Scientist: The target is a DUF721 domain-containing protein from Cytophagales, possibly just one domain, and the binder is a nanobody, numbered sequentially.

Target: MYDKEYNKLPSRRTPDPKPIGEALKAFLDAQKWSVKYESNRLKVDWAKIVGEFVAQQTEKVEIRNKKIFIRVAQPTLRYELLMQKTSIIYRVNSHFGKRMIEDVVLL

Starting nanobody: QVQLQESGGGLVQAGGSLRLSCAASGNIFSIYSMGWYRQAPGKEREFVAGISDGRTIYADSVKGRFTISRDNAKNTVYLQMNSLKPEDTAVYYCAAYLIGEFPSYWGQGTQVTVSS

The two are predicted to dock like this:
């Protein structure tokens, strides 16, 4: 009868958690949520940042790796935004209250 | 407030050259970009050339023919226009861009007329 405890496996107790692996995954998941939230807020508030006309002409706007990527339909507007990168950086960062971007890329 | 004054326009034959100047005055310390636009009769104003953060930018229609430069000591931007064509005929406007401001500041314009 000495094997009866061994005939039933002990309750499954995970080994010590993998703190680095779990913490890294939680950090990465939070970063994905934050990026998604900030991307959605950028799209909703784009007109407040650049004005209604520019916003209506914007085909795509996205922040990645501290850069904002902007596509606009009209070539003259694209050149105007290229001329105003510093103002765009200032207004985006001011809108979010932190250093969201360092550069503007016109697609 | 920033004031922009264009000069150097005139009448020139096709194939000729002109040099435009735009002098900035007033609260110029926040100017980080300056450029040129043009508007022909019955057409929308279009970008020509600009200097932004040390980089030059040209519209495709003028690349290789026009050269923009800036003299920071004089707060002046220049547009050297070579190999001029009749389709370059327009009023040329200088623009300046200040940090955090929309819209830009504009000069009153200078007429460039290129005859065939």
């Amino acid at each position: 009868m000495y094997d009866k405890e061994y005939n039933k496996l002990p309750s499954r107790r995970t080994p010590d958690p993998k703190p680095i692996g779990e913490a890294l995954k939680a950090f990465l998941d939070a970063q994905k949520w934050s990026v998604k939230y900030e991307s959605n807020r950028l799209k909703v508030d784009w007109a407040k940042i650049v004005g209604e006309f520019v916003a209506q002409q914007t085909e795509k706007v996205e922040i990645r790796n501290k850069k904002i990527f902007i596509r606009v339909a009209q070539p003259t507007l694209r050149y105007e935004l290229l001329m105003q990168k510093t103002s765009i950086i200032y207004r985006v960062n001011s809108h979010f209250g932190k250093r969201m971007i360092e550069d503007v890329v016109l697609l | 407030q920033v004031q922009l004054q264009e000069s150097g326009g005139g009448l020139v034959q096709a194939g000729g050259s002109l040099r435009l100047s735009c002098a900035a005055s007033g609260n110029i310390f926040s100017i980080y970009s300056m450029g040129w636009y043009r508007q022909a009769p019955g057409k929308e104003r279009e970008f020509v050339a600009g200097i932004s953060d040390g980089r030059t930018i040209y519209a495709d229609s003028v690349k290789g023919r026009f050269t923009i430069s800036r003299d920071n000591a004089k707060n002046t931007v220049y547009l050297q226009m070579n190999s001029l064509k009749p389709e370059d005929t327009a009023v040329y406007y200088c623009a300046a861009y200040l940090i955090g401001e929309f819209p830009s500041y504009w000069g009153q314009g200078t007429q460039v007329t290129v005859s065939s």

Where does it sit?

Colleague: On a helical surface, mainly the target's Tyr79 to Arg91. All structures and binding outcomes here are computed, not measured. Each candidate is compared with the template, the best design so far.

Scientist: Do the replacements Y32F, Y97M and G100L improve predicted binding?

Colleague: No, predicted binding is far worse, with no reliable pose. In the template, the binder's Tyr32 and Gly100 hydrogen-bond to the target's Ser87, while Tyr97 rests against Met83 and Gln84. Any of the three changes could be responsible.

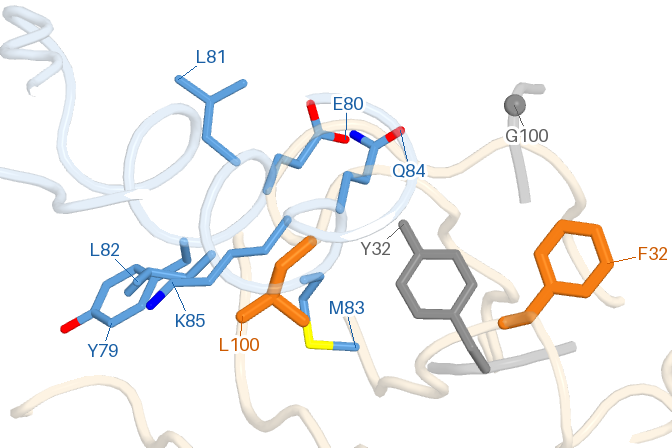
Y32F and G100L overlaid on the earlier pose near target Met83 and Gln84, with old side chains gray, new ones orange and target residues blue. Each close-up shows one of several predicted models, with close polar atoms joined by dashes; some don't hold up in repeat predictions, and the text doesn't count them.

Scientist: S52V with F102I: good idea or bad?

Colleague: Bad; expected binding drops sharply, and the placement becomes uncertain. The binder's Ser52 only grazes target Leu82 and Met83, whereas Phe102 lies against Gln84, Ser87, Ile88 and Arg91. Their effects can't be separated here.

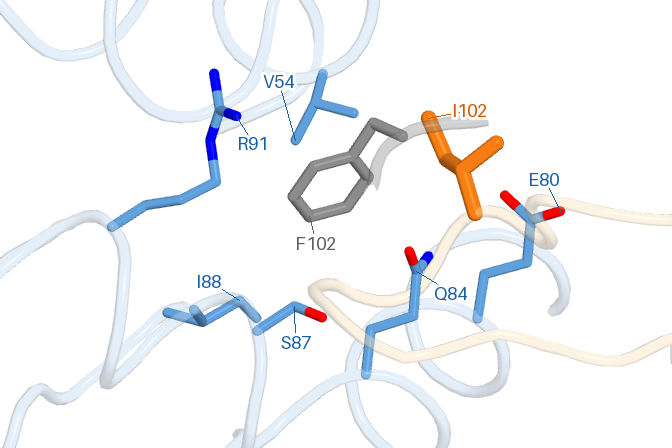
F102I overlaid on the earlier pose near target Gln84, Ser87, Ile88 and Arg91.

Scientist: Is F102I with P103A predicted to bind more weakly or more strongly?

Colleague: The prediction is stronger, and this becomes the template. In CDR3, Ile102 keeps target Ile88 and Arg91 and reaches hydrophobic Val50. Ala103 makes a backbone hydrogen bond to Gln84, plausibly because it has the amide hydrogen proline lacks. The binder's framework also gains contact with Thr76. The credit belongs to the pair.

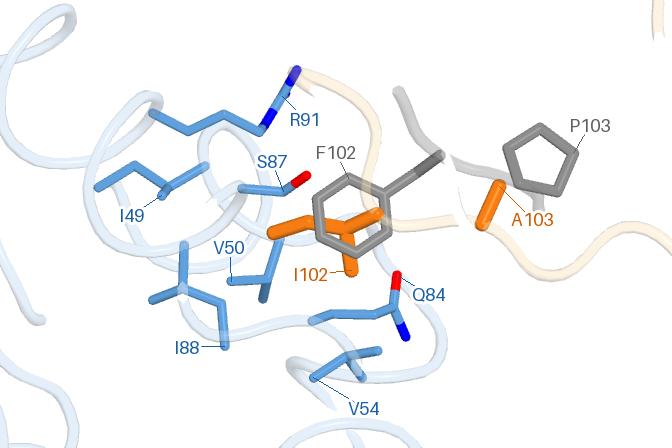
F102I and P103A beside target Val50, Gln84, Ile88 and Arg91.

Scientist: What consequence do Y97D, I99L and A103R have?

Colleague: Modelled binding becomes much weaker. Leu99 gains target Thr86 and Tyr90, but Asp97 hardly reaches Met83 and Gln84, and Arg103 loses the Gln84 bond. The pose shifts, breaking the bonds from binder Tyr32 and Ser33 to the target's backbone.

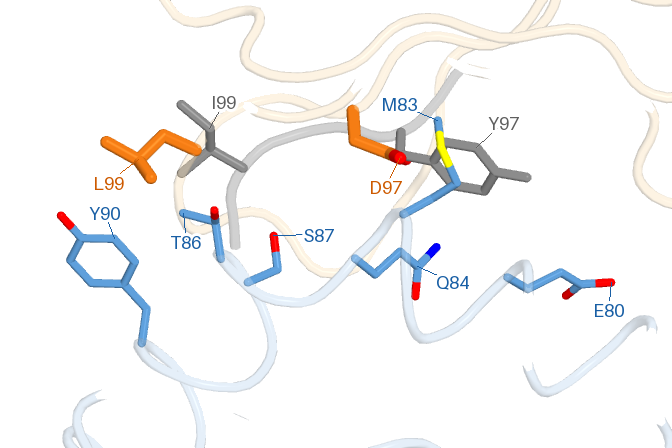
Y97D and I99L beside target Met83, Gln84, Thr86 and Tyr90.

Scientist: Do S52V, I99P and A103P help?

Colleague: No, the prediction is far worse. Val52 meets target Met83 and Pro99 meets Thr86, but proline at 103 gives up the Gln84 bond. The binder shifts, and its framework lets go of Thr76.

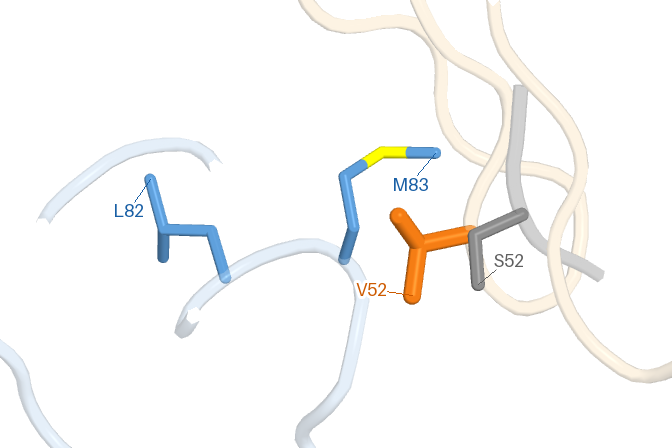
S52V beside target Leu82 and Met83.

Scientist: Is I99F a good idea?

Colleague: Yes, predicted affinity rises, and it joins the template. The binder's Ile99 merely brushes Ser87, while Phe99 packs against the target's Thr86 and Tyr90. The larger, aromatic side chain probably covers that surface better.

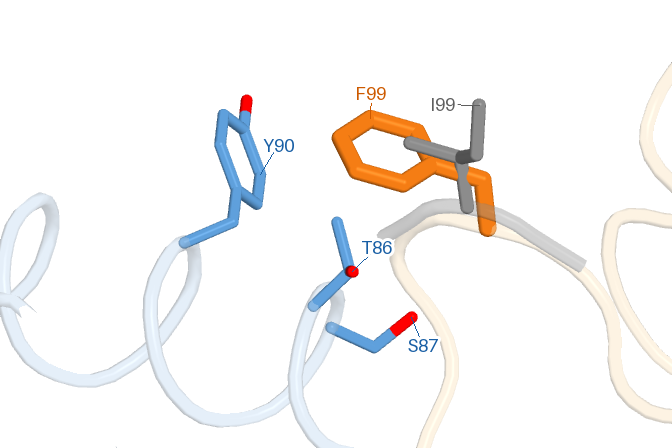
I99F beside target Thr86, Ser87 and Tyr90.

Scientist: Would expected binding be weaker or stronger with S33N?

Colleague: It is predicted to be much weaker, with no dependable pose. Ser33, in CDR1, hydrogen-bonds to the backbone of target Met83. The longer asparagine may not fit this template's arrangement.

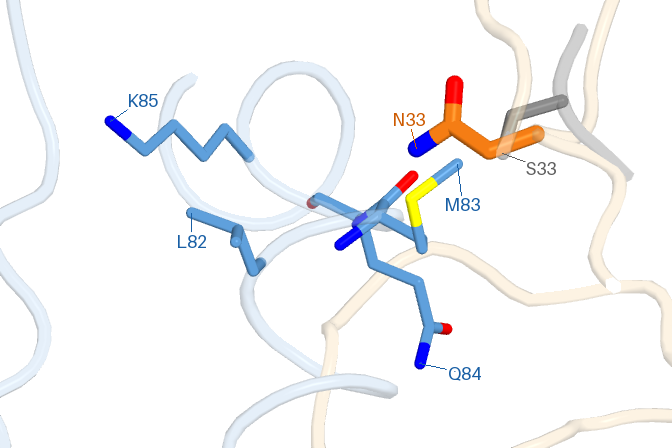
S33N overlaid on the earlier pose near target Met83 and Gln84.

Scientist: What follows from I28T, Y32D and G35A in CDR1?

Colleague: Computed binding strengthens, and all three enter the template. Asp32 only skims target Thr86 and Ser87, giving up tyrosine's packing and hydrogen bonds. Ala35 just reaches Met83, and position 28 still has no lasting contact. These contacts don't explain the gain.

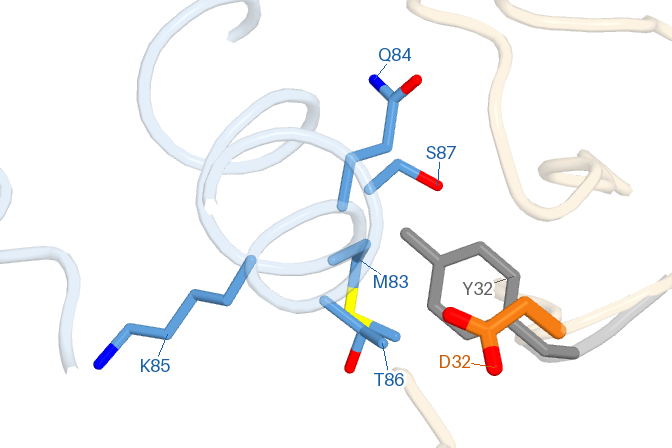
Y32D beside target Met83, Gln84, Thr86 and Ser87.

Scientist: Are S33N, S52V and D53S expected to make it bind better?

Colleague: No, predicted binding stays about the same, so the template stands. Asn33 now keeps the bond to target Met83, Val52 and Ala35 press against that methionine, and position 53 stays clear of the target. Asparagine's effect seems to depend on its surroundings.

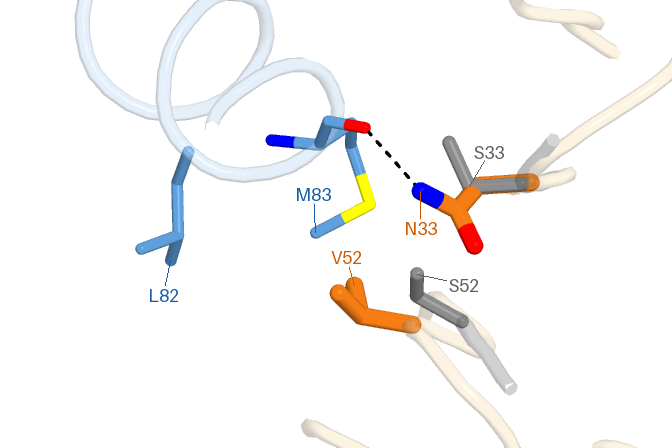
S33N and S52V beside target Leu82 and Met83.

Scientist: Y97L: good or bad for modelled binding?

Colleague: Bad; expected binding falls steeply, and no convincing pose emerges. Tyr97 in CDR3 spans the target's Glu80, Met83 and Gln84. Its broad ring probably covers them in a way leucine can't, which fits the losses in candidates carrying methionine or aspartate there.

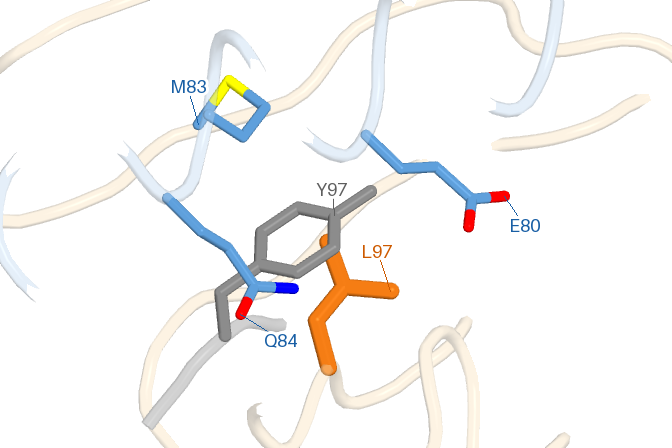
Y97L beside target Glu80, Met83 and Gln84.

Scientist: Is the I57M candidate expected to bind more weakly or more strongly?

Colleague: Neither; the predictions are roughly equal, so it isn't kept. In CDR2, Met57 retains isoleucine's contact with target Leu82 and adds Tyr79. Either hydrophobic side chain appears adequate.

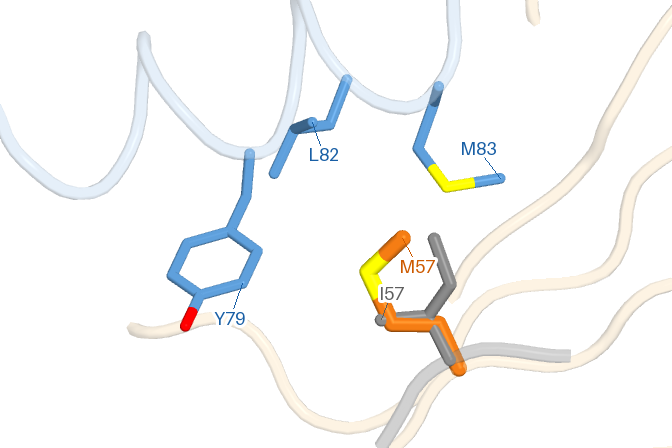
I57M beside target Tyr79, Leu82 and Met83.

Scientist: What do G50V, I51V and S104G do?

Colleague: Modelled binding becomes far weaker, without a trustworthy pose. The binder's Gly50 and Ile51 lightly touch target Met83, and Ser104 hydrogen-bonds to Glu80. Crowding by the binder's new Val50 or losing serine's hydroxyl might matter, but neither is isolated.

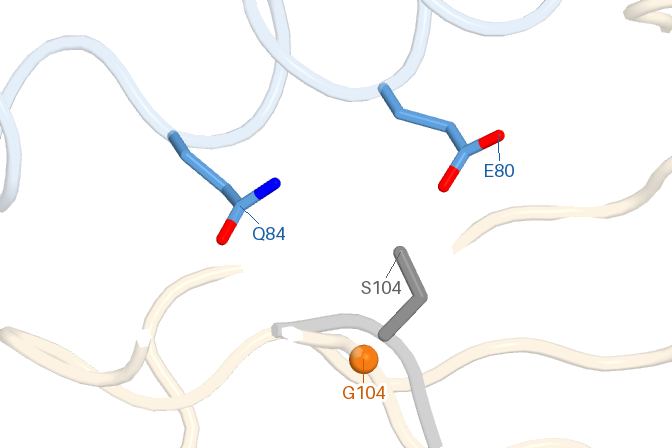
S104G overlaid on the earlier pose near target Glu80 and Gln84.

Scientist: Is computed binding better with S33N, S52V and R55E?

Colleague: No, it is predicted to be about level, and the template stays. Asn33 preserves the bond to target Met83, while Val52 and Ala35 close in on that residue. The charge reversal at binder position 55 lies outside the interface.

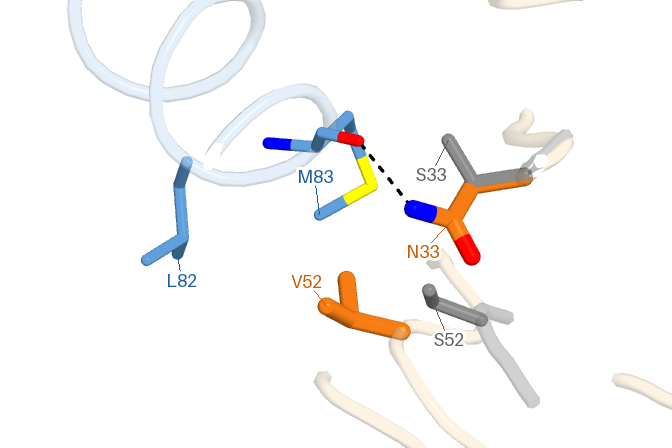
S33N and S52V next to target Leu82 and Met83.

Scientist: Are S52V and D53S a good idea?

Colleague: Neither good nor bad; computed binding holds steady, and they aren't kept. Val52 and Ala35 again lean on target Met83, and Ser53 grazes Thr86. Extra contact with Met83 doesn't appear to pay off.

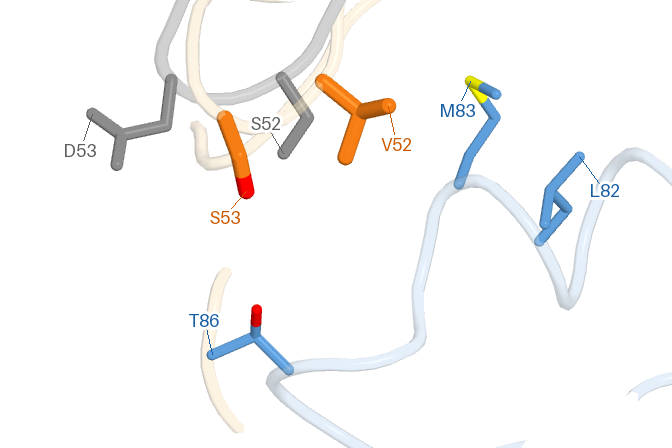
S52V and D53S beside target Leu82, Met83 and Thr86.

Scientist: Would F99V, G100A and I102L make predicted binding weaker or stronger?

Colleague: It is expected to be far weaker. Val99 trades packing on target Thr86 and Tyr90 for a backbone bond with Ser87. Ala100 meets Tyr90 but loses glycine's bonds to Ser87 and Arg91, and Leu102 keeps target Val50 but loses Ile88. Despite some new contacts, the binder's Leu98 and Ala103 lose their backbone bonds too, suggesting that CDR3 fits as a unit.

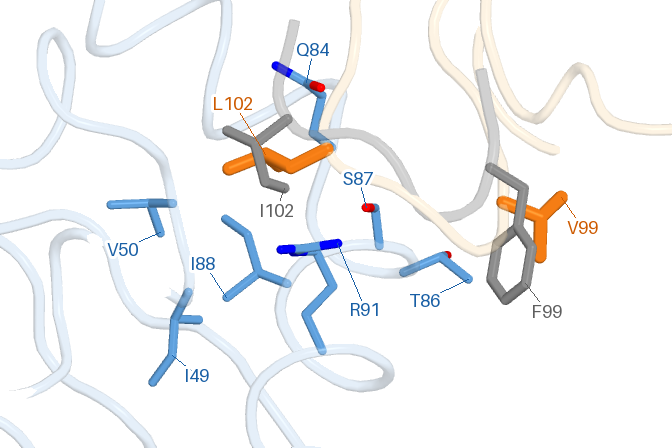
I102L and F99V beside target Val50, Thr86, Ser87, Ile88 and Arg91.

Scientist: What effect do S33N and R55E have?

Colleague: Essentially none on predicted binding, so neither is kept. Asn33 maintains the bond to target Met83, Glu55 makes no stable contact, and the binder's Phe47 slips off Met83.

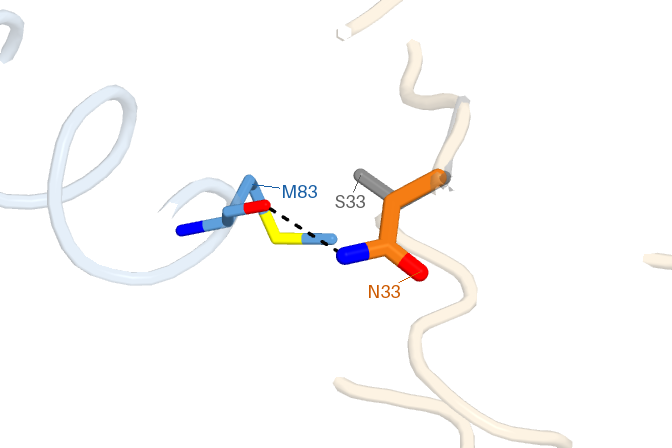
S33N beside target Met83, with the old binder overlaid on the new pose.

Scientist: Which design is best overall?

Colleague: The one carrying I28T, Y32D, G35A, I99F, F102I and P103A. It is predicted to bind far better than the start, with a confidently modelled interface.

Final nanobody: QVQLQESGGGLVQAGGSLRLSCAASGNTFSIDSMAWYRQAPGKEREFVAGISDGRTIYADSVKGRFTISRDNAKNTVYLQMNSLKPEDTAVYYCAAYLFGEIASYWGQGTQVTVSS

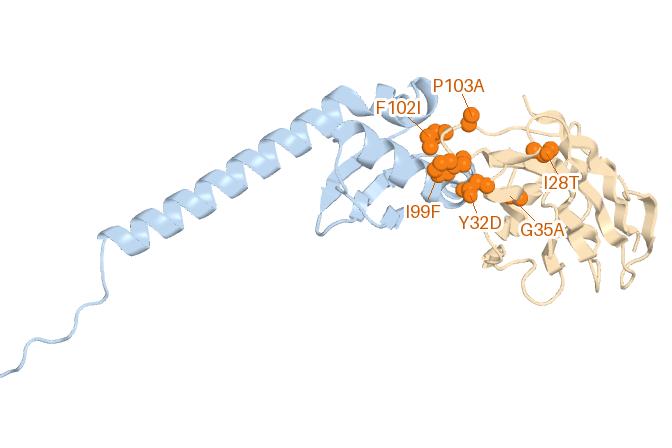
The final complex, with the target pale blue, the binder pale orange and side chains that differ from the start as orange spheres.

Scientist: So what does this target want from a binder?

Colleague: The predictions favor a closely fitted CDR3. The clearest cases are aromatic: Tyr97 across the target's Glu80, Met83 and Gln84, and Phe99 against Thr86 and Tyr90. They also favor branched, hydrophobic Ile102 near target Val50 and Ile88, paired with small Ala103. The backbones of binder Leu98, Gly100 and Ala103 hydrogen-bond to Ser87, Arg91 and Gln84, and Ser104 bonds to Glu80.

Outside that loop, the binder's polar Ser33 bonds to the Met83 backbone, its framework residues Tyr37, Arg45 and Phe47 cover the target from Thr76 to Met83, and a hydrophobic residue at 57 meets Leu82. The final template tolerates the replacements tried at 52, 53, 55 and 57, with no predicted gain.

The predictions argue against losing the ring at 97 or 99. Enlarging Gly50 or Gly100, or putting proline or arginine at 103, also looks risky, though that evidence comes only from combined replacements.